# Substitutions in an antibody Fv against a bacterial ribbon-helix-helix protein

The starting design was an antibody Fv modelled against a bacterial ribbon-helix-helix domain-containing protein, where it sat across an acidic helix and a neighbouring strand.

Target sequence: MCEIYSGAEPELFELKTRSIRIDGVVTSVRLEAIFWQIIEEIAEDAELSVAVFLTRIYREVLARQGEVANFASLLRVACTTHLNQGQRLVLKPKMVVNAKSS

Starting design: VH: EVQLVQSGAEVKKPGSSVKVSCKASGGTFNDYSYSWVRQAPGQGLEWMGVIVPDFGETDYAQKFQGRVTITADESTSTAYMELSSLRSEDTAVYYCARIRSSNASGALEYWGQGTLVTVSS VL: NFMLTQPHSVSESPGKTVTISCTRSSGRIDSRRVQWYQQRPGSAPTTVIYRASKRPSGVPDRFSGSIDSSSNSASLTISGLKTEDEADYYCQSGELVSYYLVFGGGTKLTVL

The predicted pose of the binder on its target:
Amino acid sequence: MCEIYSGAEPELFELKTRSIRIDGVVTSVRLEAIFWQIIEEIAEDAELSVAVFLTRIYREVLARQGEVANFASLLRVACTTHLNQGQRLVLKPKMVVNAKSS
Amino acid sequence: EVQLVQSGAEVKKPGSSVKVSCKASGGTFNDYSYSWVRQAPGQGLEWMGVIVPDFGETDYAQKFQGRVTITADESTSTAYMELSSLRSEDTAVYYCARIRSSNASGALEYWGQGTLVTVSS
Amino acid sequence: NFMLTQPHSVSESPGKTVTISCTRSSGRIDSRRVQWYQQRPGSAPTTVIYRASKRPSGVPDRFSGSIDSSSNSASLTISGLKTEDEADYYCQSGELVSYYLVFGGGTKLTVL
């Protein structure tokens, strides 16, 4: 059994729900703690709060697609894409995270 | 520029409460989280708790659970820490500090000037 | 929870290099969650290192930080010591899934 995959700290699996308010609409996001940690890292690198980071991504998806069907799934993909940048894989993610706004 | 300006020094009797304020300027208040850290005379830094206004969340060190309440008022850009049932051991300088951008690291980037609370008979 | 252990004091001469250790008692030290603060007498702390090795704007590059996973510790290194570096230094870390923060006991740096 590969301990890298089966021996992860139990705290990483704890589900945590956070709510963001965008233009008076509350959206709840439920993710495993490891994804929240990665999201906080992405936001910190962009010098944003998590709430501002999530709001920008939410608005981008809404503008591009007209709706946000599964925000949690999109965020998990963004986390995986972020981690892939730290490896020698050939794919570079699109800039889902905007490092600054003017 | 970012500034955290705390309320003035207080002298309190044992058994009473103190409420220290921390007015933040620079940036949007609710975009940041605020921790409270105290330092007894000649002692080290001791974390008390945090408020995360953007998610409506607080967390407290177990030592202070039940005695500390941390709140925030977005309309005045002010965080508060209230410590009840004061004892002489609570004599300390109380600092507020703003967490850097997100709370990924828990890095405290800006610190208030400190508020001396003296608890004496 | 865990504790962070620092030496009580260290001293070194101007121009030399000093290293201050910070050892985590339980659980794995996490470079994303290690900070270092400098506190001069009578002043509020200031941040000199965040996320184990990053410097805030305005902090001289003679301040550096590192992690040693084998000893479960972080280190603050100050090269080219100046008398103005004489201060108390605190490491700080937190838990992965909470806002809970832990400070080390502090290290008094004397520059002789």

Binder residues are labelled heavy or light and numbered sequentially along each chain. All structures and binding outcomes were computed predictions, and none was measured.

Heavy CDR-H3 lay along target Glu40, Glu41, Glu44, Glu47 and Leu48, while light Arg32 and Arg51 formed salt bridges with target Glu41 and Asp45, respectively. Heavy Phe55 rested against target Arg18, Ser19, Val50 and Ala51, and light CDR-L3 reached target Glu11, Arg18 and Gln37. This design served as the initial reference.

## Round 1: heavy p.Ile99Glu

Heavy p.Ile99Glu in CDR-H3 was predicted to bind far worse than the reference. The isoleucine had no stable target contact, and the variant could not be placed reliably. Contacts did not explain the loss, although a new carboxylate may have disturbed the loop or repelled the acidic surface.

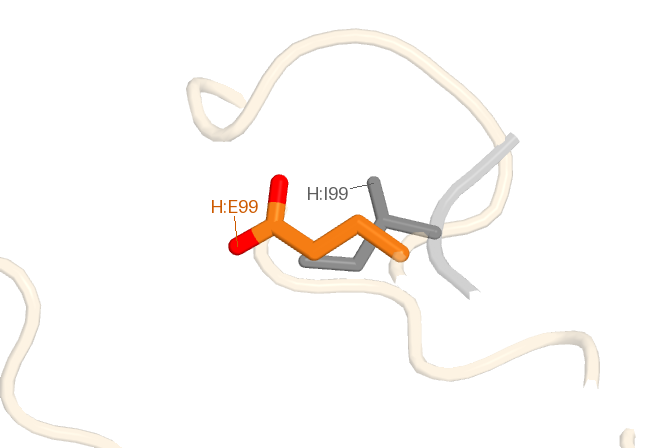
Heavy p.Ile99Glu is shown with the old side chain gray and the new one orange; target residues, blue in close-ups, are too distant to appear here. Here and below, any dashes link polar atoms that lie close in one sampled model; a bond that most other predictions lack is treated as absent in the text.

## Round 2: heavy p.Ser102Asn

Predicted binding was much weaker with heavy p.Ser102Asn. This CDR-H3 serine had hydrogen-bonded to the target Glu40 backbone and packed against Glu40 and Glu44. Asparagine gave no dependable pose, suggesting that its longer amide could not replace a closely fitted hydroxyl.

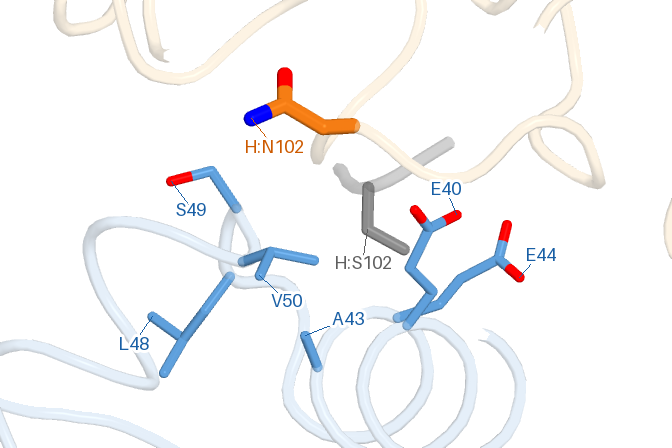
Heavy p.Ser102Asn is overlaid on the reference pose near target Glu40, Ala43 and Glu44.

## Round 3: light p.Arg51Tyr

Light p.Arg51Tyr in CDR-L2 came out far behind in the prediction. Arginine had lain against target Glu44 and formed a salt bridge with Asp45. The variant's placement was uncertain, plausibly because a neutral ring could not supply that charge pairing.

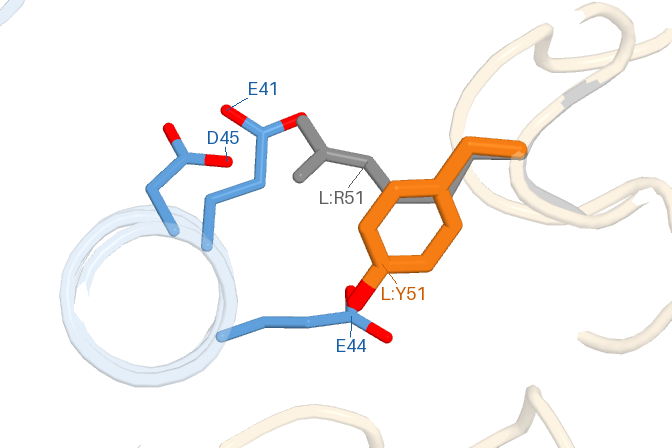
Light p.Arg51Tyr is overlaid on the reference pose beside target Glu41, Glu44 and Asp45.

## Round 4: heavy p.Ser101Asn

With heavy p.Ser101Asn, the Fv was predicted to bind much worse. The CDR-H3 serine had nestled against target loop residues Glu47 and Leu48. No convincing complex emerged with asparagine, which may have crowded this close approach.

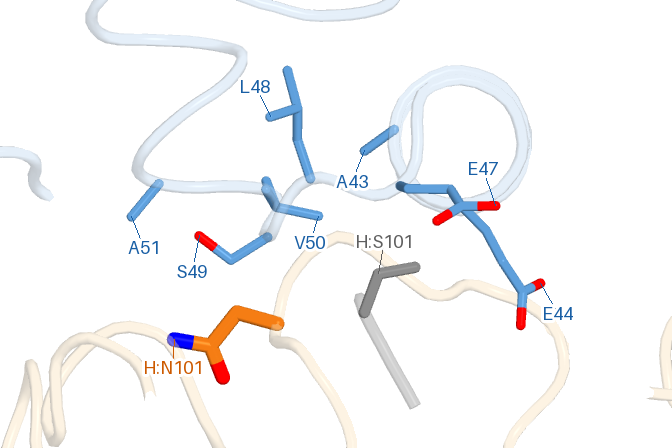
Heavy p.Ser101Asn is superimposed on the reference pose near target Glu47 and Leu48.

## Round 5: light p.Leu96Pro

Light p.Leu96Pro strengthened predicted binding and became the reference. Leucine in CDR-L3 had packed against target Gln37, which proline only grazed, and the pose shifted. Heavy Asp31 gained contact with target Ala51 and heavy Tyr32 with target Ser49, while heavy Asp54 moved from target Ala51 to Arg18. Packing was lost between heavy Phe55 and target Val50, and between light Arg32 and target Glu41. Because proline restricts the backbone, the benefit may have come from loop shape and a reseated Fv.

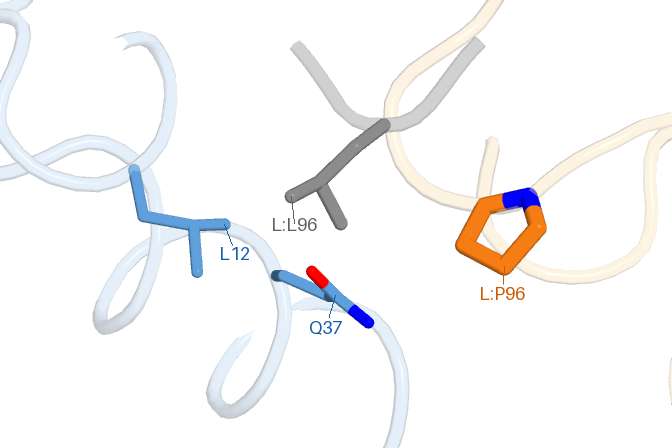
Light p.Leu96Pro is shown with target Leu12 and Gln37.

## Round 6: light p.Ser98Lys

Light p.Ser98Lys in CDR-L3 fell behind the new reference in the prediction. Serine had made no persistent target contact, and the lysine variant lacked a reliable pose, so the contacts offered no explanation.

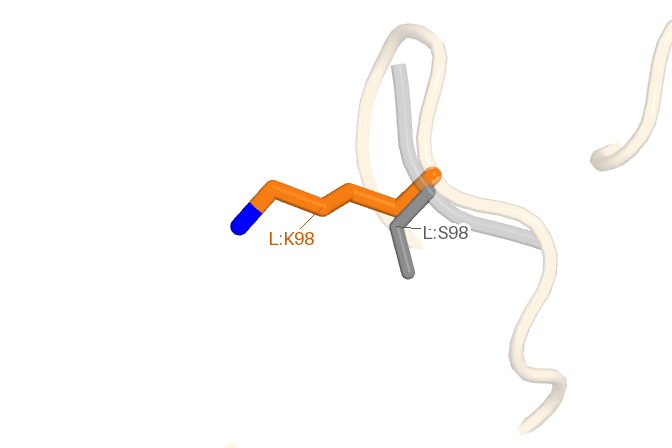
Light p.Ser98Lys is overlaid on the reference pose, with no target residue near enough to draw.

## Round 7: heavy p.Asp54Asn

Heavy p.Asp54Asn in CDR-H2 greatly weakened predicted binding. Aspartate had packed against target Arg18 and formed a salt bridge with it, while its backbone hydrogen-bonded to that of target Ser19. The variant could not be positioned with confidence. Asparagine probably surrendered the charge pairing without offering anything in exchange.

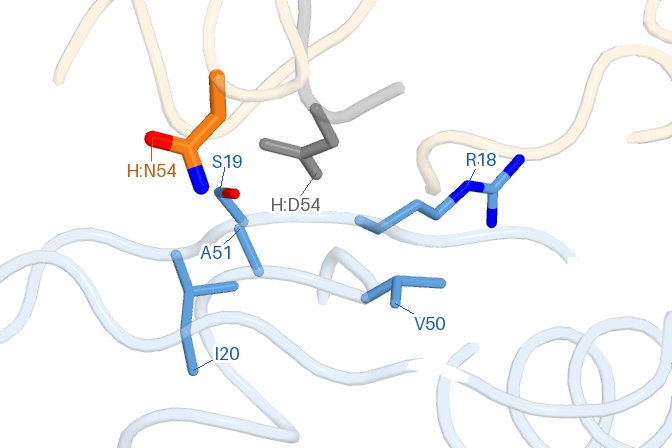
Heavy p.Asp54Asn is shown with target Arg18, Ser19 and Ala51.

## Round 8: heavy p.Ser102His

The heavy p.Ser102His variant was predicted to bind worse. In the reference, serine hydrogen-bonded to target Glu44 and the Glu40 backbone. Histidine left the pose unresolved, perhaps because its ring was too bulky to preserve this network.

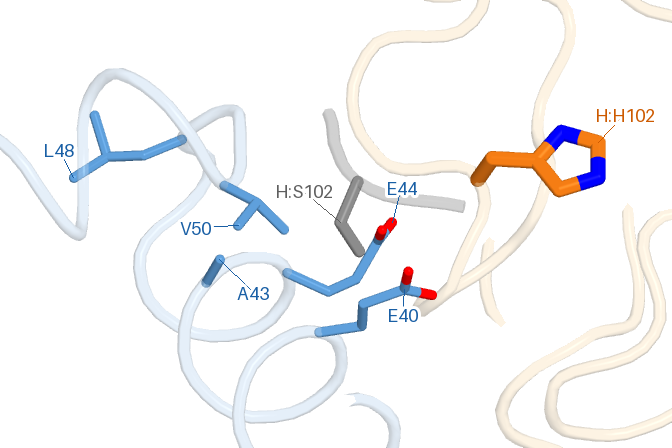
Heavy p.Ser102His is overlaid on the reference pose near target Glu40, Glu44 and Leu48.

## Round 9: heavy p.Ser102Leu

Predicted binding became far weaker with heavy p.Ser102Leu. Leucine added bulk and removed the hydroxyl that had bonded to the target Glu40 backbone. Either change could have accounted for the absence of a well-defined pose.

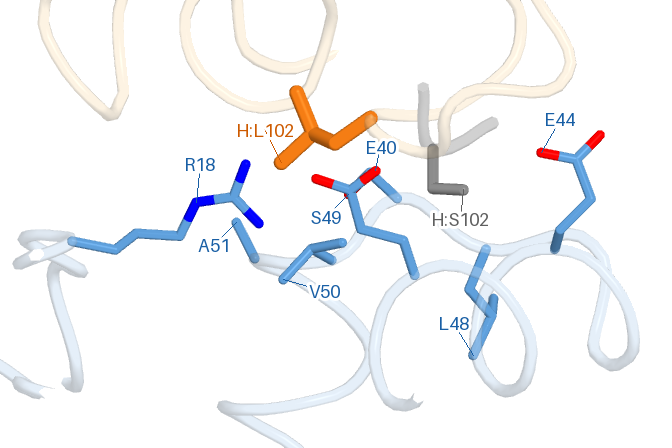
Heavy p.Ser102Leu is superimposed on the reference pose near target Glu40, Glu44 and Val50.

## Round 10: heavy p.Asp54Val

Heavy p.Asp54Val came out ahead in the prediction and joined light Pro96 in the reference. Valine gave up the aspartate's bonds to target Arg18 and Ser19 and settled against Ala51. Heavy Phe55 gained packing with target Ile20 and Val50, and heavy Glu57 took over the salt bridge to target Arg18. Heavy Asp31 lost contact with target Ala51, and light Tyr50 lost a hydrogen bond to target Glu47.

Both valine and asparagine removed the charge, so their opposite outcomes suggested that nonpolar packing, with the accompanying rearrangement, more than repaid a loss that the polar amide could not.

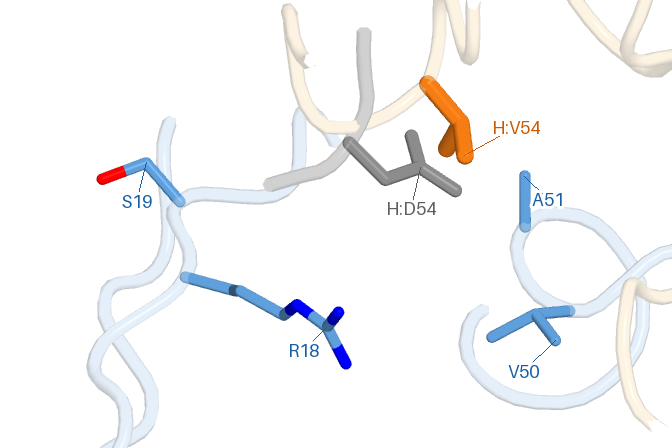
Heavy p.Asp54Val is shown with target Arg18, Ser19, Val50 and Ala51.

## Round 11: light p.Ser98Lys

On the updated reference, light p.Ser98Lys was again predicted to bind worse. Unlike serine, lysine reached the target, forming a salt bridge with Glu11. However, heavy Ser102 lost its hydrogen bond and packing with target Glu40, and heavy Asn103 exchanged a backbone hydrogen bond to that residue for packing. The new charge pair apparently did not offset the loosening of CDR-H3.

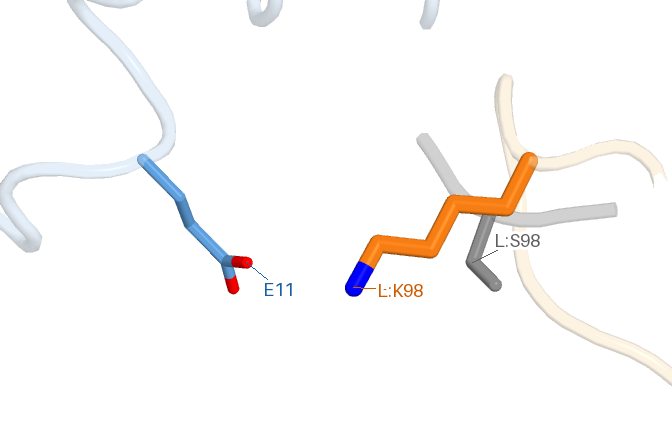
Light p.Ser98Lys is shown with target Glu11.

## Round 12: heavy p.Ala104His

Heavy p.Ala104His left the design far behind in the prediction. The CDR-H3 alanine had fitted against target Glu40, Glu41 and Glu44. Histidine yielded no trustworthy placement, consistent with too little room for a ring against the helix.

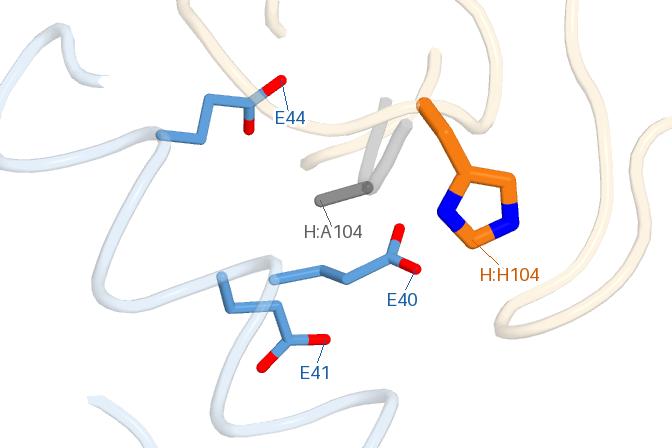
Heavy p.Ala104His is overlaid on the reference pose beside target Glu40, Glu41 and Glu44.

## Round 13: heavy p.Phe55Tyr

Much weaker binding was predicted for heavy p.Phe55Tyr. The CDR-H2 phenylalanine had sat among target Arg18, Ile20, Trp36 and Val50, whereas tyrosine lay against Lys16. Also lost were heavy Val54's packing with target Ala51, light Arg33's salt bridge with target Glu41 and light Tyr99's hydrogen bond to target Arg18. The largely nonpolar site probably could not accommodate the added hydroxyl.

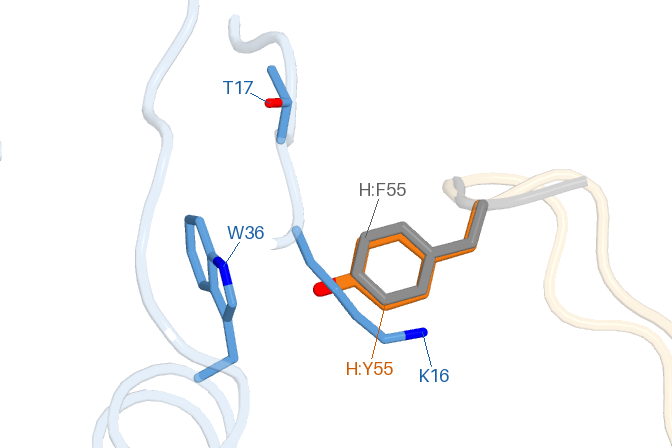
Heavy p.Phe55Tyr is shown with the earlier binder overlaid on the new pose, near target Lys16, Thr17 and Trp36.

## Round 14: heavy p.Ser102Met

Heavy p.Ser102Met was predicted to bind far worse. Serine had still bonded to the target Glu40 backbone, and methionine, despite its flexibility, produced no settled pose. Together with asparagine, histidine and leucine, it pointed to a need for a small hydrogen-bonding side chain.

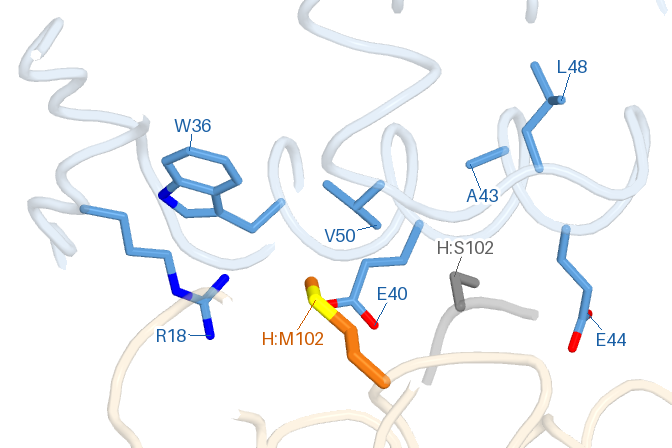
Heavy p.Ser102Met is overlaid on the reference pose near target Trp36, Glu40 and Glu44.

## Round 15: light p.Arg32Tyr

Light p.Arg32Tyr in CDR-L1 sharply weakened predicted binding. Arginine had packed against target Glu41 and formed salt bridges with Glu41, Glu44 and Asp45. The variant had no reliable placement, probably because tyrosine left this acidic cluster less well compensated.

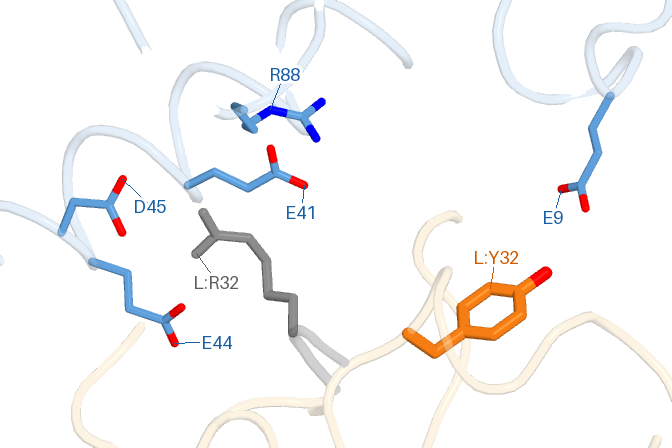
Light p.Arg32Tyr is superimposed on the reference pose near target Glu41, Glu44 and Asp45.

## Round 16: light p.Arg32His

The prediction put light p.Arg32His far behind the reference. Its pose was likewise uncertain. Histidine, shorter than arginine and mostly uncharged at neutral pH, presumably could not maintain the same salt bridges.

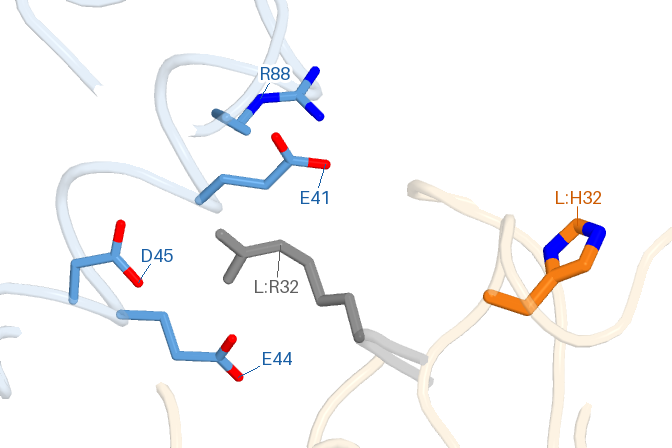
Light p.Arg32His is overlaid on the reference pose near target Glu41, Glu44, Asp45 and Arg88.

## Round 17: heavy p.Arg100Leu

Heavy p.Arg100Leu was predicted to bind better and was carried into the reference. This CDR-H3 position traded a salt bridge with target Glu47 for packing against Glu44. Heavy Asp31 gained contact with target Ser49, while heavy Asn103 lost its backbone hydrogen bond to target Glu40. Salt bridges exposed to water often contribute little, so leucine lying along the glutamate's aliphatic portion may have been worth more.

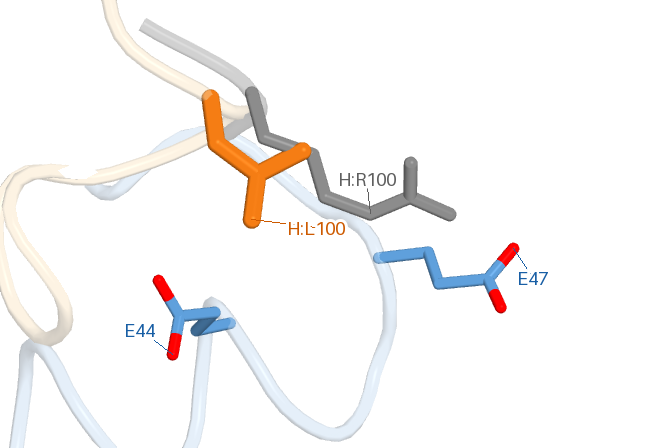
Heavy p.Arg100Leu is shown with target Glu44 and Glu47.

## Round 18: light p.Ser98Lys

In this background, light p.Ser98Lys made predicted binding far weaker. Neither serine nor lysine held a lasting target contact. Heavy Leu100 lost its packing with target Glu44, and heavy Ser102 its bond to the target Glu40 backbone. Heavy Asp31 switched from packing to a backbone hydrogen bond with target Ser49, heavy Phe55 reached target Leu54, and light Pro96 met target Gln37. As in round 11, the cost seemed to arise indirectly through CDR-H3.

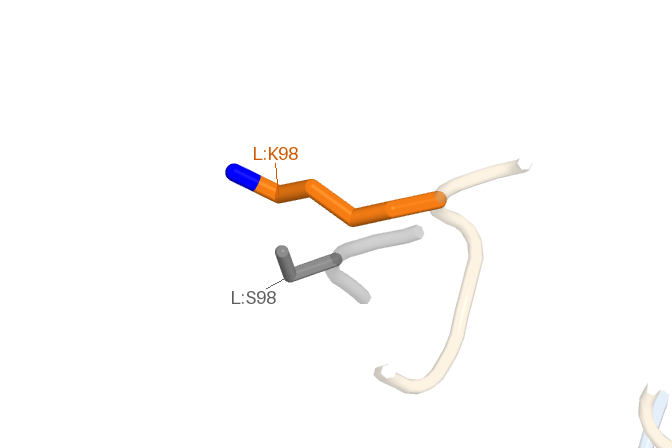
Light p.Ser98Lys is shown with no target residue close enough to appear.

## The resulting design

The best design combined light p.Leu96Pro, heavy p.Asp54Val and heavy p.Arg100Leu. It was predicted to bind far better than the starting Fv, with moderate confidence in the modelled interface.

Final design: VH: EVQLVQSGAEVKKPGSSVKVSCKASGGTFNDYSYSWVRQAPGQGLEWMGVIVPVFGETDYAQKFQGRVTITADESTSTAYMELSSLRSEDTAVYYCARILSSNASGALEYWGQGTLVTVSS VL: NFMLTQPHSVSESPGKTVTISCTRSSGRIDSRRVQWYQQRPGSAPTTVIYRASKRPSGVPDRFSGSIDSSSNSASLTISGLKTEDEADYYCQSGEPVSYYLVFGGGTKLTVL

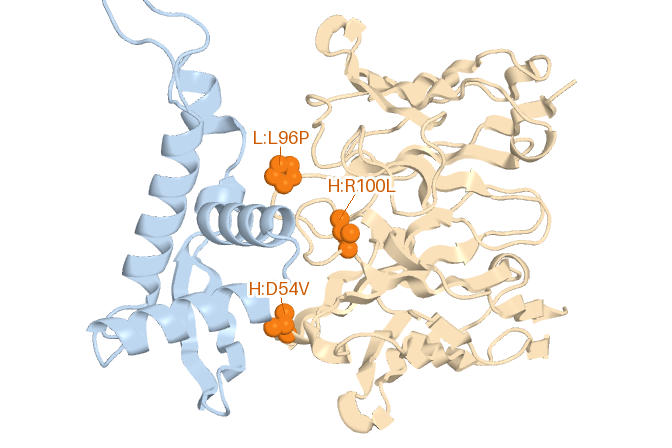
The final complex is shown with the target pale blue, the binder pale orange and the substituted side chains as orange spheres.

## What the target favored

Along the target's acidic helix, the predictions favored arginines at light 32 and 51, which joined light Arg33 in pairing with the cluster of target Glu41, Glu44 and Asp45. They favored small residues where CDR-H3 approached closely, notably heavy Ser102 and Ala104. Positive charge was not preferred everywhere, since leucine outperformed arginine at heavy 100.

Beside the strand, the predictions favored nonpolar side chains: heavy Phe55 against target Ile20, Trp36 and Val50, and heavy Val54 against target Ala51. Heavy Glu57 and light Tyr99 supplied polar partners for target Arg18. In CDR-L3, proline was preferred to leucine at light 96, next to light Val97, which covered target Leu12, Ala33 and Gln37.

The predictions argued against enlarging heavy 101, 102 or 104, replacing light Arg32 or Arg51 with aromatic residues, and introducing tyrosine at heavy 55, asparagine at heavy 54, glutamate at heavy 99 or lysine at light 98.